Biochemist: The target is acyl carrier protein from Bacillales, and the starting design is an 84-residue minibinder.

Target sequence: MAYKIFKEGDWMNIEDIESKLREIMSKTVELEVSIYNVEKEKNLFSIGMDSMDCIKVIVAIENEFQIEFDDGDIVEHFESLQSISKYVVTKKNI

Starting design: SSEEERLRARAKEILARIFDYFEKKGGGPATRELREKFIEVVRDVEDVDFAAKVLLRVFRMEDLDVPVTREELKEVIRVVRAQQ

In silico complex, binder last:
Amino acid sequence: MAYKIFKEGDWMNIEDIESKLREIMSKTVELEVSIYNVEKEKNLFSIGMDSMDCIKVIVAIENEFQIEFDDGDIVEHFESLQSISKYVVTKKNI
Amino acid sequence: SSEEERLRARAKEILARIFDYFEKKGGGPATRELREKFIEVVRDVEDVDFAAKVLLRVFRMEDLDVPVTREELKEVIRVVRAQQ
């Protein structure tokens, strides 16, 4: 019972969330480089993500993790796989 | 069929309402870009419900009170795709 509950995301660490974000982005946006080869600290806009891509990814993340990005948080936190993963952890723990 | 004609007429009505709102909002460069992004999402985003959610999020972030519901957006998207 406890094992099953924890597997449904209650115990996801940042690395697990990062892996899920790569899967989400691969399905949501088309980039010239594979998101699976992008370093976690890399600025996503520097590799071709534009503002519409950002919105699509945000909506997909909200659906997957059952969270909501505060509109004012997007500029500060939507930058890299790492920064987004940290933000997701924060919103999941509320 | 007559159902297809009714759905097309409904979608045309919804779409006209959306673009009329954009025109009345002043039609500046940002509004023109938004119209282009609306068309892009309707045409290109594969999942109908996801596309509708993306459009509503875009409207919210632009502080636009576009007079359309998620279900109305899905009606438009379905029709546009059936005609492609």

How does the binder sit on the target?

Structural biologist: All the structures and binding effects here are computed, not measured. The binder's third helix supplies most of the interface. Its Phe50, Val54, Val58 and Met61 cover a largely nonpolar patch formed by the target's Met52, Ile55, Lys56, Val59, Ala60 and Ile74. From helix 2, binder Lys37 and Val41 also rest against target Met52.

Polar contacts border that patch. Binder Lys53 hydrogen-bonds to target Asn63, binder Arg57 forms salt bridges with target Glu62 and Asp71, and binder Arg60 pairs with target Glu68 and Asp71.

Biochemist: What does R60H, in helix 3, do?

Structural biologist: It is predicted to weaken binding. Histidine still touches target Asp71 and hydrogen-bonds to it, but arginine's salt bridges to Glu68 and Asp71 are gone. A shorter, mostly neutral side chain probably suits this acidic edge less well. A new contact between binder Val45 and target Lys56 doesn't make up the difference, so Arg60 stays.

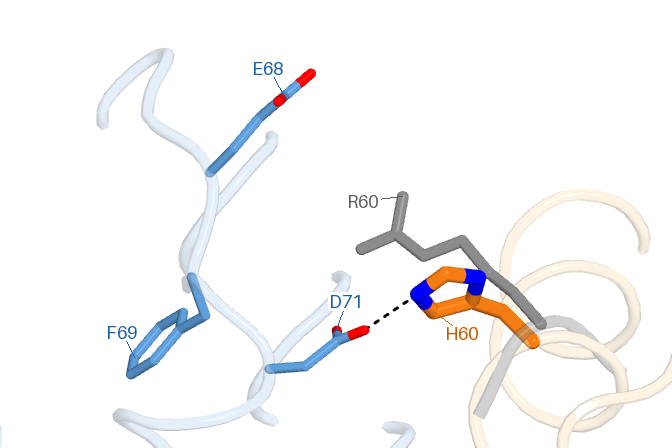
R60H beside target Glu68, Phe69 and Asp71, with the old side chain in gray, the new one in orange and target residues in blue. In every panel, a dashed line is a polar contact in that particular model; a bond that most other predictions lack is treated as absent in the text.

Biochemist: And F50W, in the same helix?

Structural biologist: Computed binding goes down sharply. Phenylalanine lies against target Lys56, Val59 and Ala60, whereas the tryptophan variant can't be placed reliably on the target. The larger ring may not fit there, though I have no dependable new contacts to check that against.

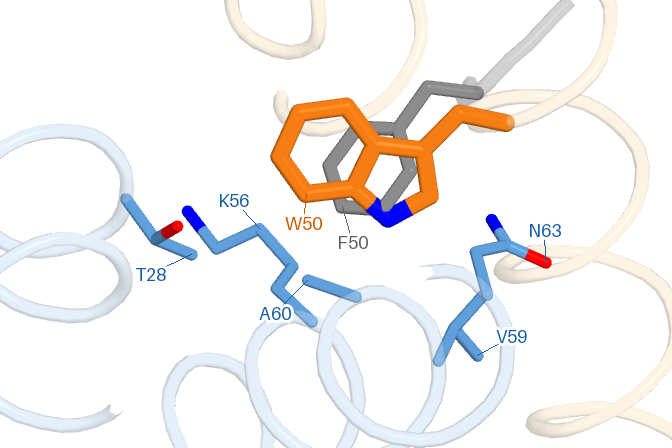
F50W with target Thr28, Lys56, Val59, Ala60 and Asn63.

Biochemist: How does K37L fare in helix 2?

Structural biologist: It scores below the starting design. Leucine touches target Met52, just as lysine does, but binder Arg57 loses its contact with target Ile55, and binder Val58 loses Met52. That suggests the change disturbs the seating of helix 3, even though a nonpolar side chain looks like a natural partner for methionine.

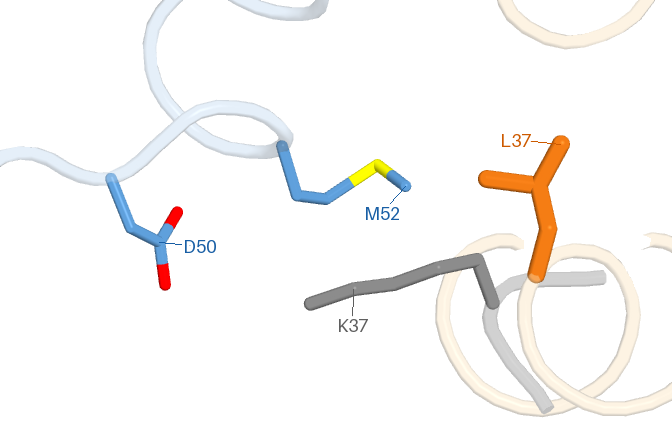
K37L near target Asp50 and Met52.

Biochemist: What about V79L, in helix 4?

Structural biologist: Predicted binding is essentially unchanged. Neither valine nor the larger leucine makes lasting contact with the target, so the extra carbon presumably adds nothing to the interface. The starting design remains the best design so far.

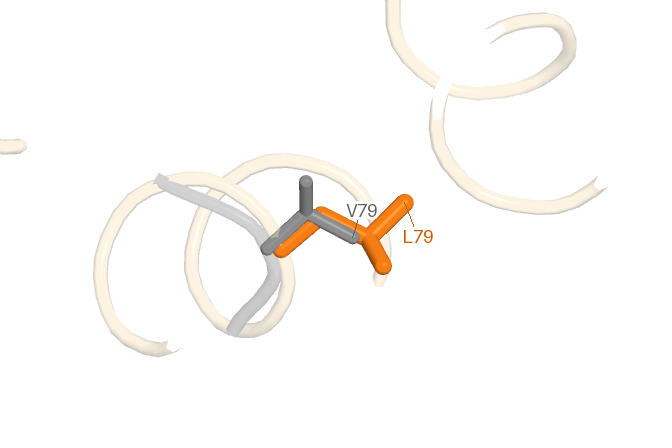
V79L, with no target residue near enough to show.

Biochemist: Back in helix 3, what happens with V58F?

Structural biologist: That change is predicted to strengthen binding greatly. Phenylalanine meets the same target residues as valine, Met52 and Ile55, and binder Val45 gains a contact with target Lys56. My inference is that the broad ring covers this nonpolar surface more fully than the small valine can. This variant becomes the best design so far, and Phe58 is carried forward.

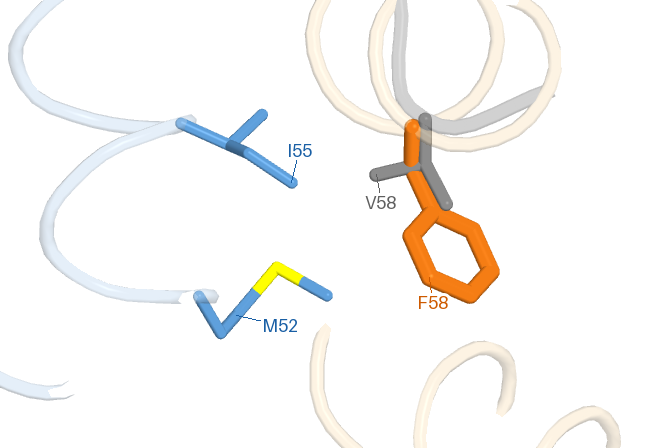
V58F against target Met52 and Ile55.

Biochemist: With Phe58 in place, what does M61L do, a turn further along?

Structural biologist: It is predicted to impair binding severely. Methionine reaches target Ile55 and Ile74, while leucine has no persistent partner. Binder Phe58 picks up target Ser51, but binder Lys37, Val45 and Arg57 lose their contacts with target Met52, Lys56 and Val59, respectively. Leucine is also nonpolar and similar in size, so its shape may be what shifts the interface. Met61 stays.

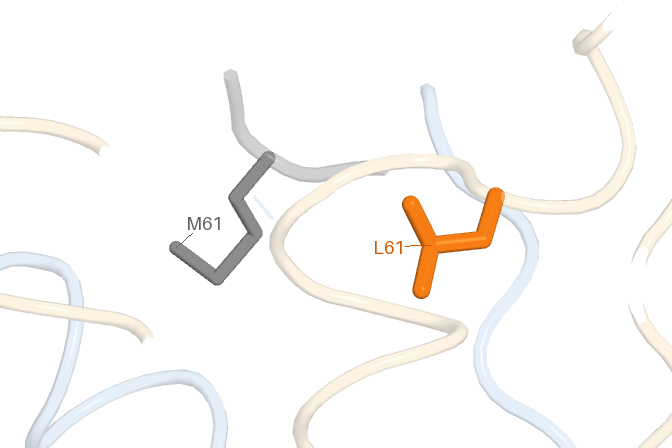
M61L, with the old binder laid onto the new pose and no target residue close enough to draw.

Biochemist: How about V45Q, in the loop between helices 2 and 3?

Structural biologist: It scores about level with the best design so far. Glutamine leans on target Lys56 as valine does, so that contact apparently accepts a polar side chain too. The change isn't kept.

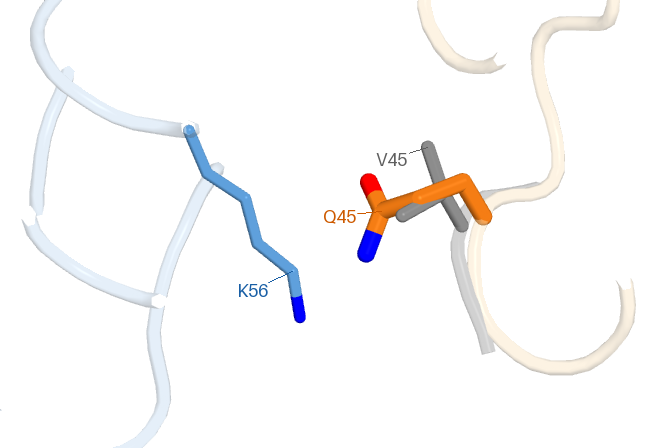
V45Q next to target Lys56.

Biochemist: What is the prediction for K53Y, in helix 3?

Structural biologist: It scores far below the best design so far. Lysine hydrogen-bonds to target Asn63, and with tyrosine no trustworthy bound arrangement emerges. Tyrosine can form hydrogen bonds too, but its rigid ring may be hard to accommodate where a slender, flexible chain fits.

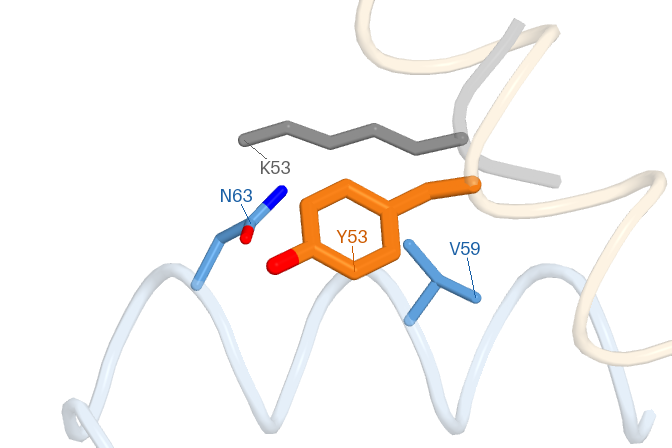
K53Y with target Val59 and Asn63.

Biochemist: And R57Y, in the middle of that helix?

Structural biologist: This change is predicted to be very harmful. Arginine lies along target Ile55 and Val59, forms salt bridges with Glu62 and Asp71, and hydrogen-bonds to the backbone of target Phe69. The variant's placement is too uncertain to describe new contacts. Tyrosine lacks the positive charge and the spread of hydrogen-bond donors, which plausibly explains the loss.

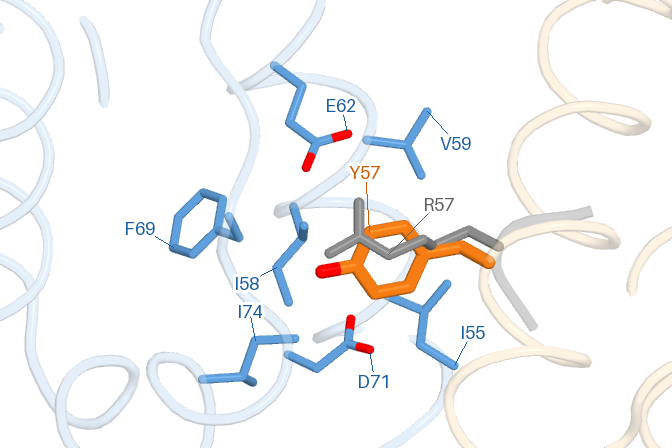
R57Y among target Ile55, Ile58, Val59, Glu62, Phe69, Asp71 and Ile74.

Biochemist: What does K53Q do?

Structural biologist: Computed binding goes up. Glutamine keeps the hydrogen bond to target Asn63 and also settles against target Val59. The position therefore seems not to need a positive charge. Taken with the tyrosine result, this suggests it favors a flexible polar side chain of modest bulk that can lie close to the target helix. The best design so far is now V58F+K53Q.

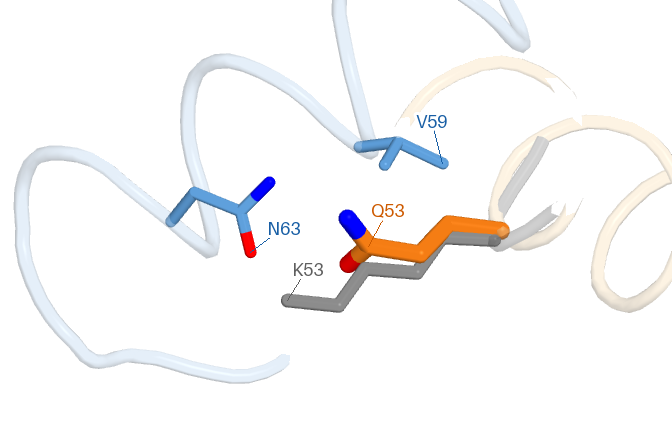
K53Q beside target Val59 and Asn63.

Biochemist: On that background, how does M61I fare?

Structural biologist: It is predicted to be harmless, with no clear gain. Isoleucine preserves methionine's contacts with target Ile55 and Ile74, which its isomer leucine loses. Isoleucine branches closer to the backbone, so the position of the branch may matter, although the leucine variant also differs in having Lys53. Met61 is retained.

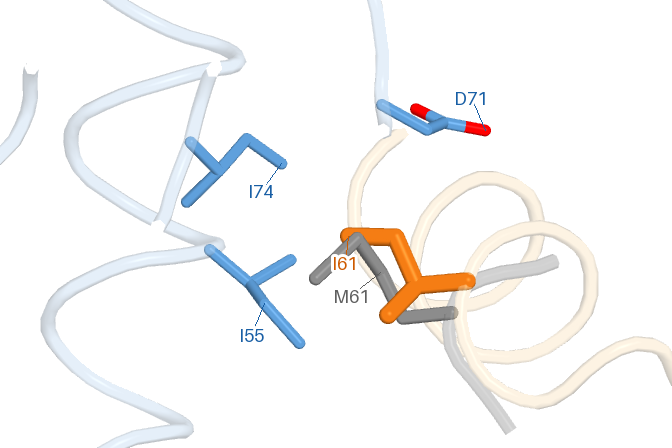
M61I with target Ile55, Asp71 and Ile74.

Biochemist: R6E reverses a charge in helix 1. What follows?

Structural biologist: Computed binding hardly moves. Neither arginine nor glutamate engages the target in any sustained way from here, so this charge seems to matter little to the interface. The binder keeps Arg6.

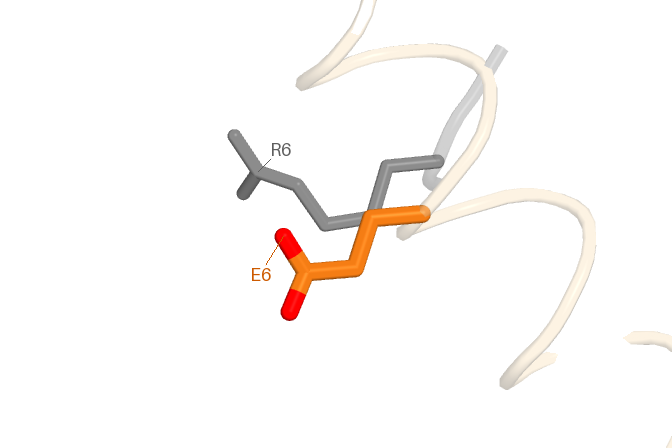
R6E, with no target residue within drawing range.

Biochemist: And E40Q, which removes a charge in helix 2?

Structural biologist: The variant scores about the same as the best design so far. Glutamate only grazes target Met52 and Lys56, and glutamine just brushes Lys56. With such marginal contact, the acid probably gains little from the nearby lysine. Glu40 stays.

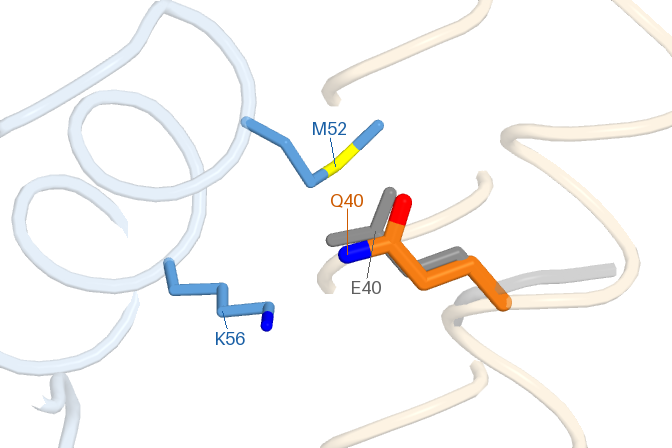
E40Q near target Met52 and Lys56.

Biochemist: What happens with M61F, in helix 3?

Structural biologist: It is predicted to weaken binding greatly. Methionine's contacts with target Ile55 and Ile74 disappear, and the ring finds no stable replacement. Across the variants at this position, methionine and isoleucine keep those contacts and fare well, while leucine and phenylalanine lose them and fare badly. I infer that the site selects for shape, and being hydrophobic isn't enough.

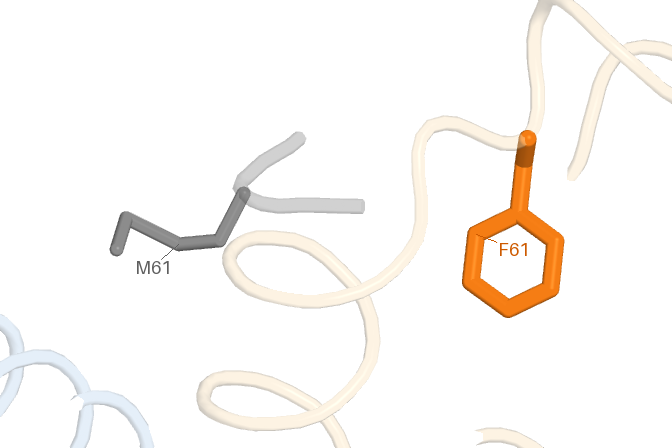
M61F, with the old binder superposed on the new pose and no target residue near enough to show.

Biochemist: How does I77V, in helix 4, compare?

Structural biologist: It makes no appreciable difference to predicted binding. The position has no consistent target contact with either side chain, and the binder appears to tolerate losing a carbon there. The change isn't carried forward.

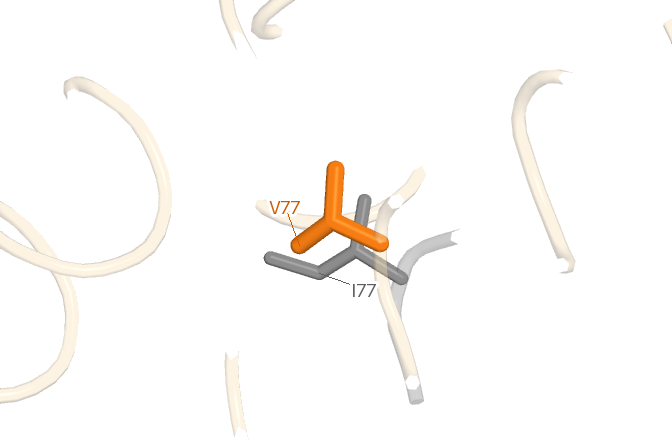
I77V, with no target residue close enough to draw.

Biochemist: What about V45D, in the loop before helix 3?

Structural biologist: Computed binding stays about where it is. Valine's contact with target Lys56 is lost, and the new aspartate has no regular partner on the target. Instead, the neighboring binder Asp44 forms a salt bridge with Lys56. The loss and the gain may roughly cancel, and Val45 stays.

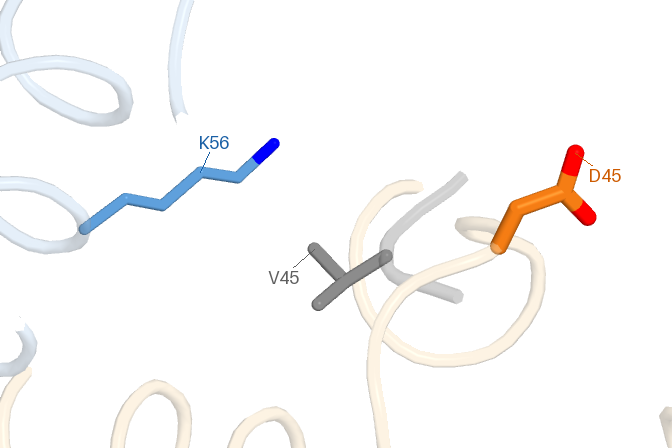
V45D beside target Lys56.

Biochemist: Which design is best overall?

Structural biologist: It is V58F+K53Q, which scores far above the starting design and has a confidently predicted interface. Helix 3 still dominates, with its Phe50 now also touching target Thr28.

Final design: SSEEERLRARAKEILARIFDYFEKKGGGPATRELREKFIEVVRDVEDVDFAAQVLLRFFRMEDLDVPVTREELKEVIRVVRAQQ

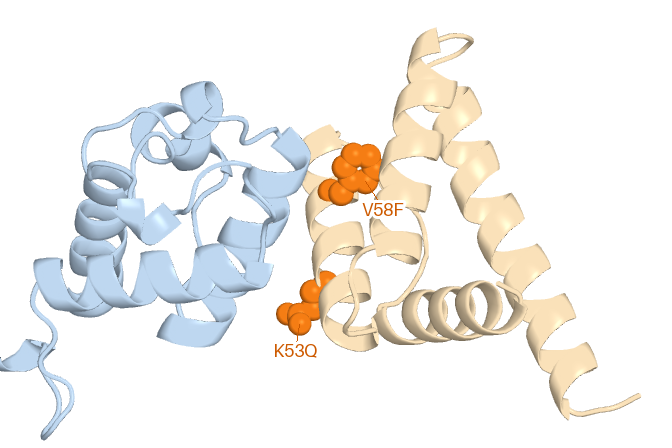
The whole final complex, with the target in pale blue, the binder in pale orange and the side chains changed by V58F+K53Q as orange spheres.

Biochemist: So what does this target want from a binder?

Structural biologist: The predictions favor a helix that fits closely over the nonpolar patch and offers positive charge to the acidic edge. On the nonpolar side, that means binder Phe58 over target Met52 and Ile55, binder Phe50 against target Lys56, Val59 and Ala60, and methionine or isoleucine at position 61 to reach target Ile55 and Ile74. Binder Val41 and Val54 add packing, though no variant tests them, and lysine is preferred to leucine at position 37.

On the polar side, they favor arginine at binder positions 57 and 60, facing target Glu62, Glu68 and Asp71, and glutamine at 53, hydrogen-bonding to target Asn63 while touching Val59. The changes tried at binder positions 6, 40, 45, 77 and 79 make little predicted difference.

The substitutions to avoid, by these predictions, are tryptophan at 50, tyrosine at 53 or 57, histidine at 60, and leucine or phenylalanine at 61. Added bulk has to suit its site: of the positions given a new aromatic ring, only 58 is predicted to benefit.